# Editing a helical minibinder against TusB

The starting design was an 86-residue minibinder that laid two helices against its target, the sulfurtransferase complex subunit TusB from Halomonadaceae. All structures and binding changes described here are computational predictions, not experimental observations.

Target sequence: MLHILNKPPHSDAAVQMLNALSNGDSVVLIEDGVQAALYPEWQGWATSAASIFMLAEDAISRGIHSIAITHGLPLIEMDGFVALTEQHEQIISWY

Starting design: MRRRRRRRREIEELIEEVRELINELLEEYKEIKKIAKAKAERLRREGKEREAAEVEKVGEKVLREYRRTIIPLLMFLKFLQRLAKQ

Here is the predicted structure of the unmutated complex.
């Protein structure tokens, strides 16, 4: 399953998403969700169940792109995001 | 059986229409991103930092609206694809 999160890491939406992850899932952080780059202790970063990506366009527009690069956090562009939707049968949005 | 096959064909036609719309929006998104980036880079080479920043700001505002349109359409596409399998 592909998960889309547009809320910060401490939000109810982020907590609910993490509880719903299964092995082989993917996560794309968009809009406010890219704030997770500011929290290296966020439990999402420790998960082995899912691959977590940040939308590069939102990281750039919100001024956290260089932090994401410095910390080696996975970035994905819109083309890569669309490709992820083709790799999963279902998409769920947490907001 | 004939009703189910016709209904399935109608869903598959809608899938293709939604896919074409998404592809069109993605091509527009890429073109706008490319144009805004090139214009901002040219303005910076000319020493026009304020103008370059304004181009980037306007471009991002437009691209954000494209993302807010494309992402729900992708979700709708996945819904239709699952419906066609039932």
């Amino acid at each position: 399953m592909l998960h889309i999160l547009n809320k910060p890491p401490h939000s109810d939406a982020a907590v609910q998403m993490l509880n719903a992850l299964s092995n082989g899932d993917s996560v794309v952080l968009i809009e406010d969700g890219v704030q997770a780059a500011l929290y290296p202790e966020w439990q999402g970063w420790a998960t082995s169940a899912a691959s977590i990506f940040m939308l590069a366009e939102d990281a750039i527009s919100r001024g956290i792109h260089s932090i994401a690069i410095t910390h080696g956090l996975p970035l994905i562009e819109m083309d890569g995001f669309v490709a992820l939707t083709e790799q999963h049968e279902q998409i769920i949005s947490w907001y | 059986m004939r009703r189910r096959r016709r209904r399935r064909r109608e869903i598959e036609e809608l899938i293709e229409e939604v896919r074409e719309l998404i592809n069109e929006l993605l091509e527009e998104y890429k073109e706008i991103k490319k144009i805004a980036k090139a214009k901002a880079e040219r303005l910076r080479r000319e020493g026009k930092e304020r103008e370059a920043a304004e181009v980037e700001k306007v471009g991002e505002k437009v691209l954000r609206e494209y993302r807010r349109t494309i992402i729900p359409l992708l979700m709708f596409l996945k819904f239709l694809q699952r419906l066609a399998k039932q």

At the centre of the interface, binder residues L26, Y29, I70, I71 and L74 covered a hydrophobic patch formed by target M78, F81 and V82. Around it, the binder's K30, K33, R67 and R68 formed salt bridges with acidic target side chains. Farther along the second helix, binder M75, K78 and R82 lay against the target strand running from Q90 to S93, with K78 also reaching the residues just before it.

Each trial made one edit to the binder and was judged against the baseline, meaning the best design up to that point.

## Trial 1: K30N

K30, on the first helix, rested against target D79 and formed a salt bridge with it. Relative to the starting design, K30N was predicted to be beneficial for binding, and it became part of the baseline.

N30 hydrogen-bonded to the same aspartate. A short amide may suit this spot because it can meet the carboxylate without immobilizing a long, flexible chain.

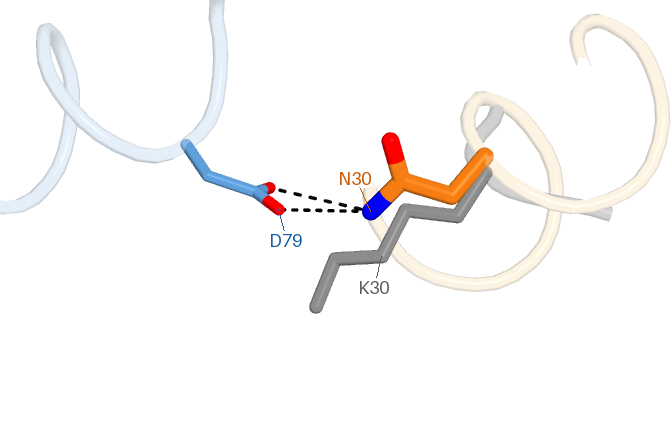
K30N beside target D79, with the old side chain in gray, the new one in orange and the target in blue. These views use one predicted model apiece and draw its polar contacts as dashes; the description keeps to bonds found in a majority of the models.

## Trial 2: R82M

R82, near the end of the binder's second helix, lay against target Q90. The R82M substitution was neutral with respect to predicted affinity and was not kept.

Methionine found no lasting partner, while binder K78 shifted its packing from target E89 to T85. The contact with Q90 apparently contributed little.

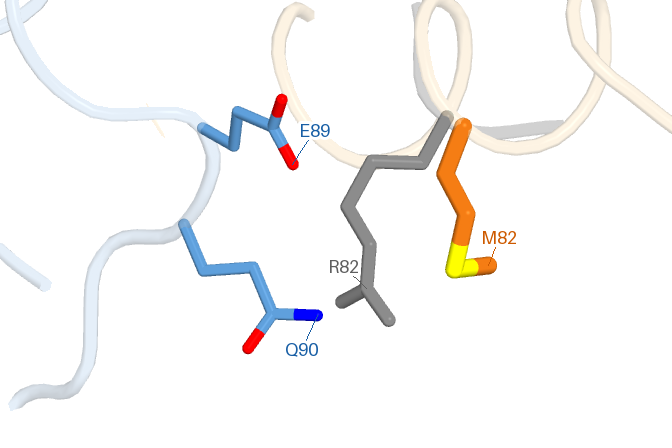
R82M with target E89 and Q90.

## Trial 3: L74V

Binder L74 sat on the hydrophobic patch, touching target F81 and V82. For modelled binding, shortening it to valine was neutral, so leucine stayed.

V74 touched target T85 instead. The new contact may have offset those lost, or neighbouring binder residues may have covered the patch well enough.

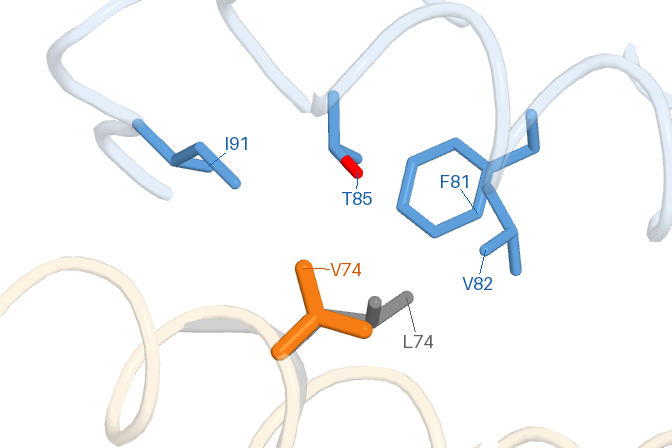
L74V with target F81, V82, T85 and I91.

## Trial 4: R67N

Binder R67 formed a salt bridge with target D58 and leaned on M78. Compared with the baseline, R67N was predicted to be highly detrimental to binding and was discarded.

Asparagine still touched M78, but the salt bridge was gone. Binder N30 also lost its hydrogen bond and E60 its contacts, although L74 gained target T85. A short, neutral side chain probably could not replace arginine's reach and charge on this acidic surface.

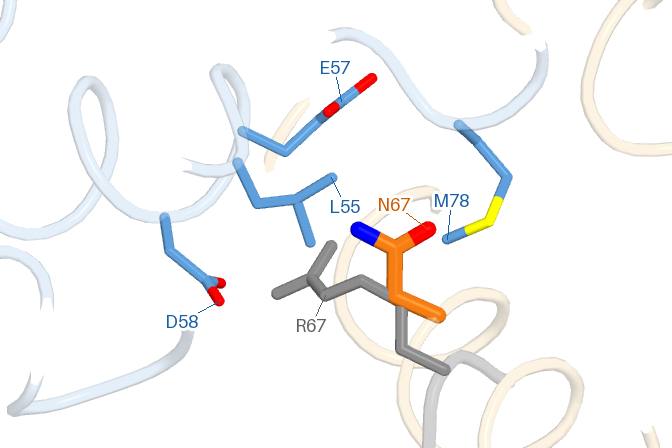
R67N with target L55, E57, D58 and M78.

## Trial 5: Y29W

Binder Y29 nestled against target E57 and M78 and hydrogen-bonded to E57. The Y29W substitution sharply reduced predicted affinity, and tyrosine was retained.

The variant could not be placed reliably, so its contacts were unknown. Tryptophan is bulkier and lacks tyrosine's hydroxyl, which could have spoiled both the fit and the hydrogen bond.

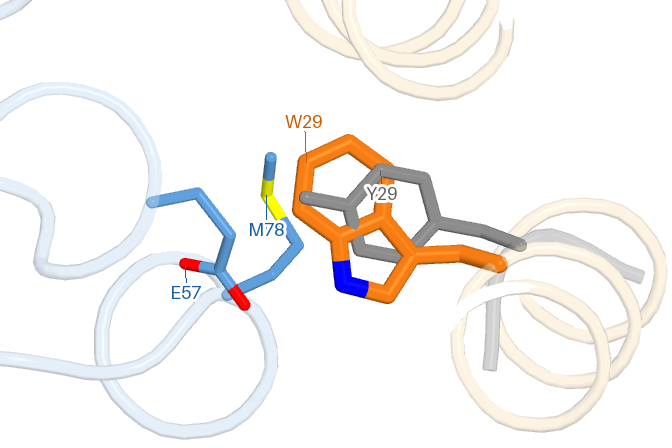
Y29W with target E57 and M78.

## Trial 6: R19K

R19, on the binder's first helix, had no persistent contact with the target. For computed binding, R19K was neutral, leaving the baseline unchanged.

Lysine did not engage the target either. Exchanging one long, positive side chain for another at the fringe of the interface presumably altered little.

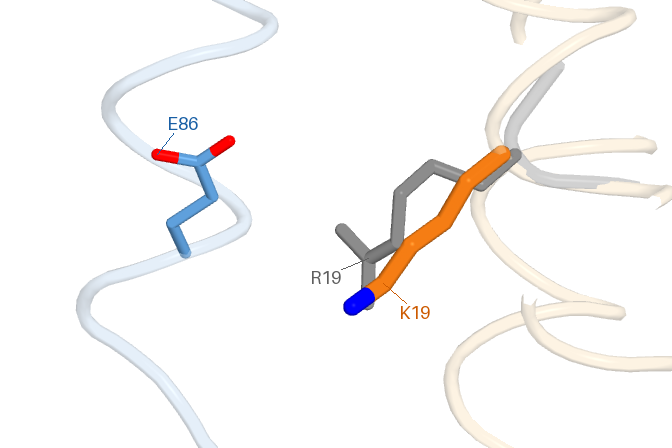
R19K with target E86.

## Trial 7: R68Y

Binder R68 formed a salt bridge with target E31. R68Y was expected to bind about as well as the baseline and was not adopted.

Tyrosine lay against E31 and hydrogen-bonded to it. Elsewhere, binder R19, L26 and L74 gained contacts with target E86, D79 and T85, respectively, while binder K78 left target E89. These exchanges may have balanced the missing charge pair.

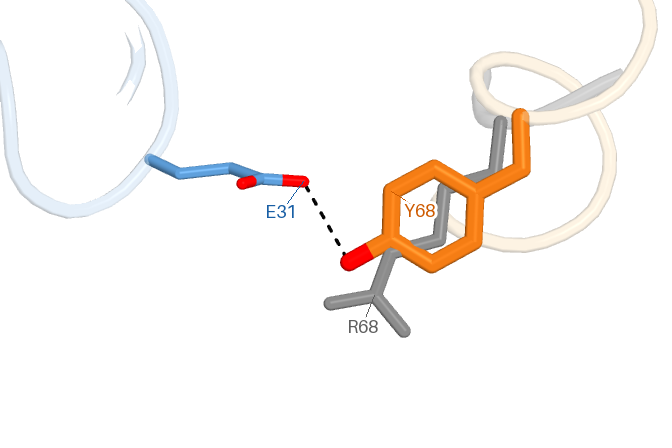
R68Y with target E31.

## Trial 8: E60A

Binder E60 touched target S61, but also placed its negative charge near that of target D58. The E60A substitution reduced modelled affinity and was dropped.

Alanine made no stable contact. Binder R67 gained target L55, but Y29 lost its packing against target E57, and N30 its bond to target D79. Any relief from charge repulsion seems to have been outweighed by lost contact.

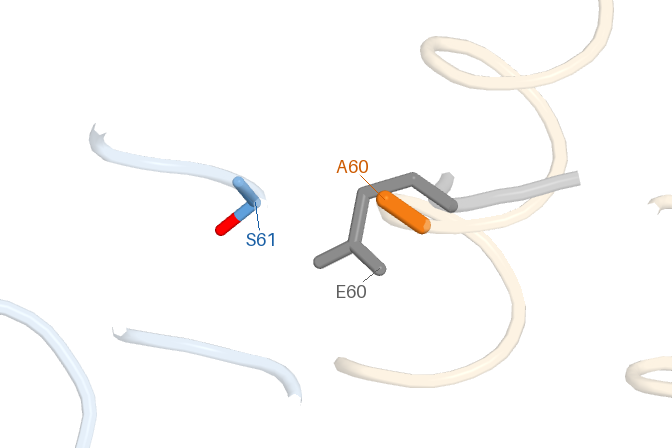
E60A with target S61.

## Trial 9: E60Y

E60Y replaced the same glutamate, beside target D58 and S61, with an aromatic side chain. For predicted binding, the edit was neutral, and glutamate remained.

Y60 pressed against both residues and hydrogen-bonded to target D58 and R62. However, binder N30 lost its bond to target D79, and L74 its contact with target V82. Local gains may have been cancelled by these more distant losses.

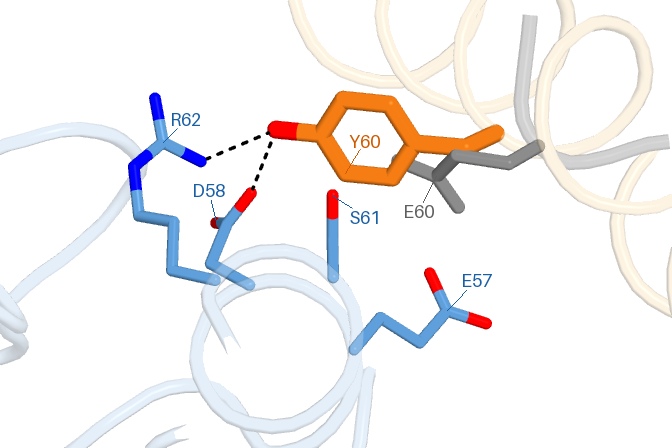
E60Y with target E57, D58, S61 and R62.

## Trial 10: K78Y

Binder K78 hydrogen-bonded to the backbone of target T85 and H88 and lay along E89 and I91. Against the baseline, K78Y was predicted to be severely detrimental and was rejected.

No dependable bound arrangement emerged. Lysine can deliver a charged tip to backbone carbonyls on a slender chain, and a broad, rigid ring plausibly could not fit the same space.

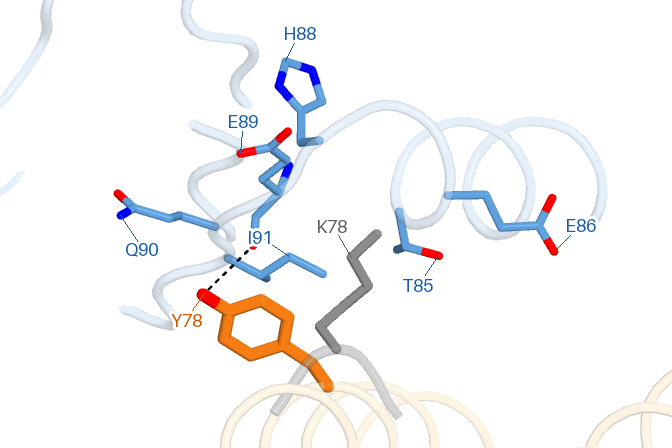
K78Y with target T85, E86, H88, E89, Q90 and I91.

## Trial 11: R68Q

R68Q put a neutral amide in place of the arginine paired with target E31. The substitution left computed affinity essentially unchanged and was not carried forward.

Glutamine only grazed E31, and binder L74 picked up target T85. Together with the tyrosine result, this suggested that the salt bridge was dispensable.

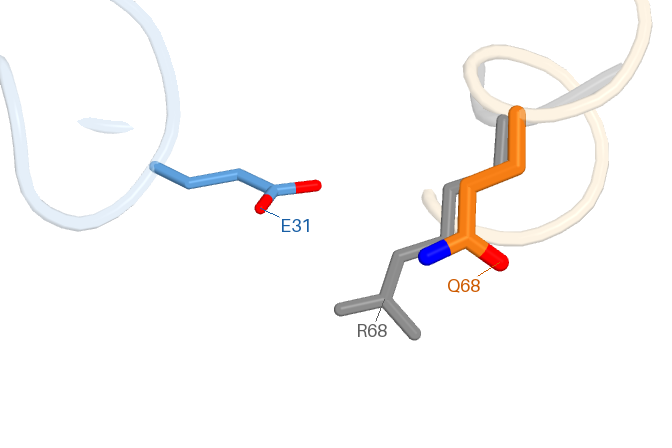
R68Q with target E31.

## Trial 12: R67H

R67H exchanged the arginine contacting target D58 and M78 for a compact ring. For modelled binding, it was strongly detrimental, so arginine stayed.

The complex was too uncertain to assign contacts. Like asparagine, histidine is shorter than arginine and usually uncharged, so both results pointed to a need for a long, positive side chain facing D58.

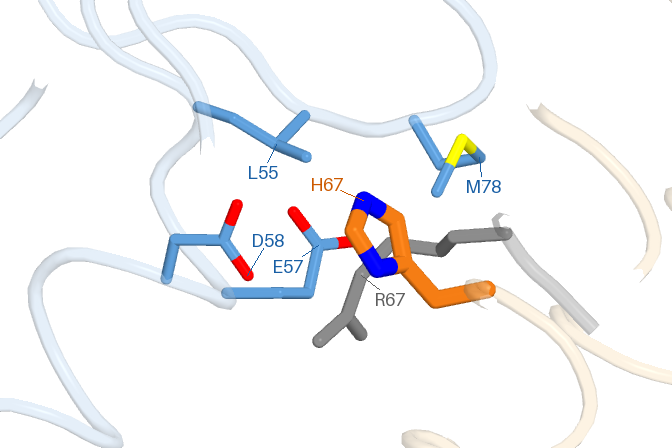
R67H with target L55, E57, D58 and M78.

## Trial 13: R82H

R82H altered the binder arginine that rested on target Q90. Relative to the baseline, it was predicted to be neutral and was set aside.

Histidine held no regular contact, and binder K78 again traded target E89 for T85. Two quite different replacements had behaved alike, implying that this position bore little of the load.

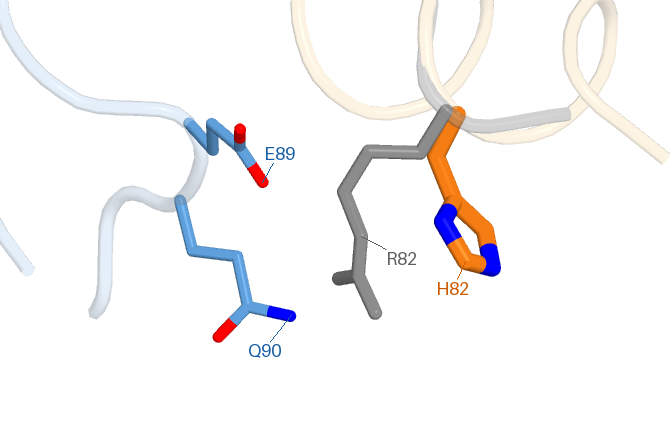
R82H with target E89 and Q90.

## Trial 14: K78H

K78H replaced the lysine that bonded to the target backbone at T85 and H88 and touched E89 and I91. The substitution lowered predicted affinity and was not kept.

Histidine preserved both backbone bonds and contacted target T85 and I91. Meanwhile, binder K33 lost its salt bridge to target E77, and Y29 its packing against target E57. The smaller ring may have fitted more easily than tyrosine, while still lacking lysine's charge and flexibility.

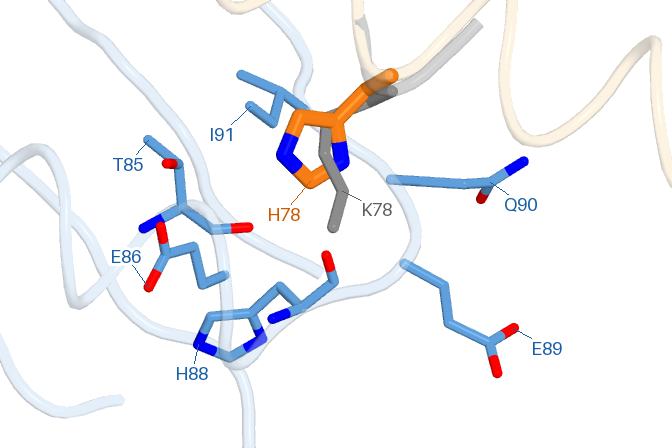
K78H with target T85, E86, H88, E89, Q90 and I91.

## Trial 15: E60P

E60P put proline where the binder's glutamate touched target S61 and approached D58. For computed binding, the edit was detrimental, and the baseline stood.

Like alanine, proline had no sustained contact with the target. It can also distort a helix, but the simpler inference from all three replacements was that this position needed enough length to reach S61.

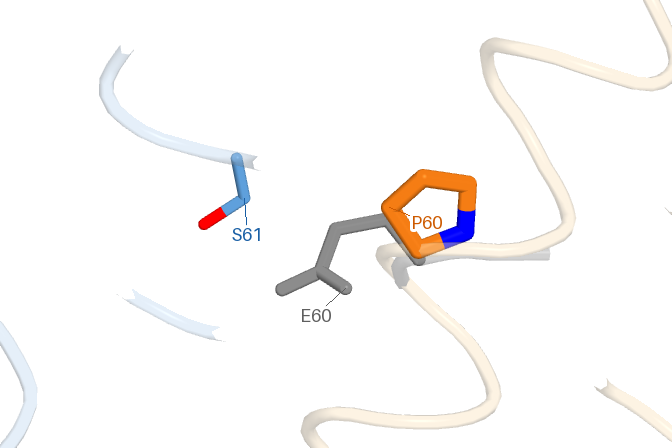
E60P with target S61.

## Trial 16: N30F

Binder N30, introduced in the first trial, hydrogen-bonded to target D79. N30F was expected to weaken binding relative to the baseline, so asparagine was retained.

Phenylalanine settled against target M78 and D79 without the hydrogen bond, and binder Y29 no longer packed against target E57. A nonpolar ring probably made a poor neighbour for a carboxylate, screening it from water while offering no polar partner.

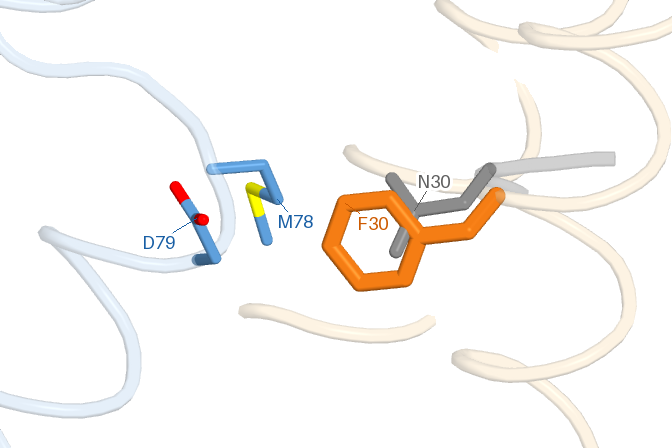
N30F with target M78 and D79.

## Trial 17: M75H

Binder M75 lay on the target strand, touching I91 and S93. The M75H substitution enhanced predicted affinity and joined the baseline.

Histidine contacted target I91 and I92 and hydrogen-bonded to S93. Binder L26 gained target D79, while binder L74 and K78 both gained target T85 and gave up F81 and E89, respectively. A ring able to pack and hydrogen-bond likely suited this partly polar strand, though the surrounding shifts may also have helped.

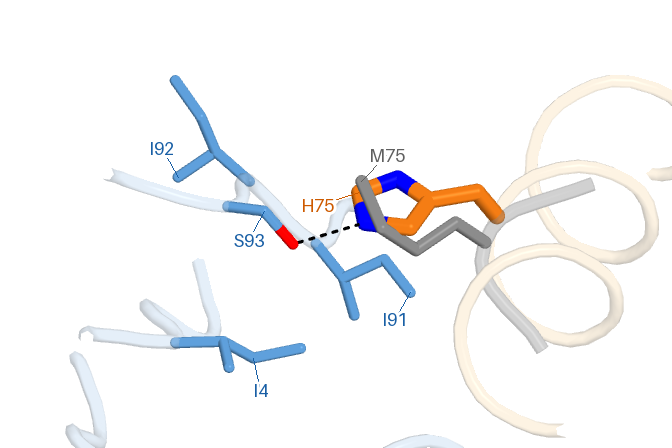
M75H with target I4, I91, I92 and S93.

## The resulting design

Best design overall: MRRRRRRRREIEELIEEVRELINELLEEYNEIKKIAKAKAERLRREGKEREAAEVEKVGEKVLREYRRTIIPLLHFLKFLQRLAKQ

This design carried K30N and M75H. It was predicted to bind better than the start, and its interface was modelled with confidence. Each edit had been tested singly, and each placed a hydrogen bond where the binder already touched the target.

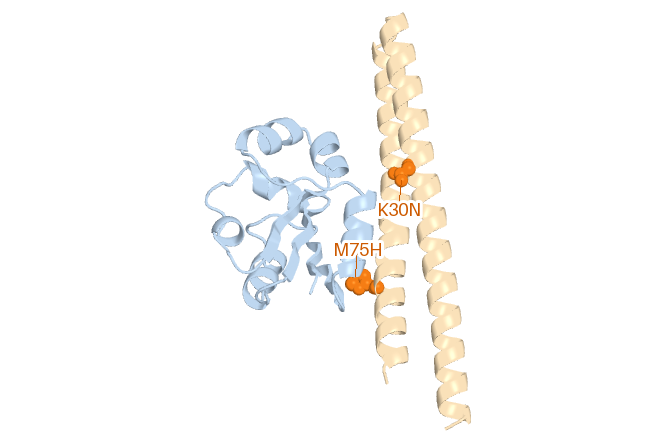
The whole final complex, with the target in pale blue, the binder in pale orange and the side chains changed by K30N and M75H as orange spheres.

## What TusB wants from a binder

The predictions favor a hydrophobic centre surrounded by well-matched polar groups. Binder L26, I70, I71 and L74 covered target M78, F81 and V82. Of these binder residues, only L74 was edited, and it tolerated valine.

The strongest preferences were at binder positions 29, 67 and 78: tyrosine to bond with target E57 and cover M78, arginine to reach target D58, and lysine to meet the target backbone at T85 and H88. The predictions argue against tryptophan at 29, shorter neutral residues at 67 and rings at 78.

They also favor asparagine at binder position 30, facing target D79, over lysine or phenylalanine, and histidine over methionine at 75, facing target I91 to S93. Position 60 appears to need a side chain that reaches target S61, such as glutamate or tyrosine, so alanine and proline are best avoided even though they remove a repulsive charge.

Binder positions 19, 68 and 82 accepted every replacement tried. Salt bridges therefore deserve individual judgment: predicted binding fell steeply without the one at 67, held steady without the one at 68, and improved when the one at 30 gave way to a hydrogen bond.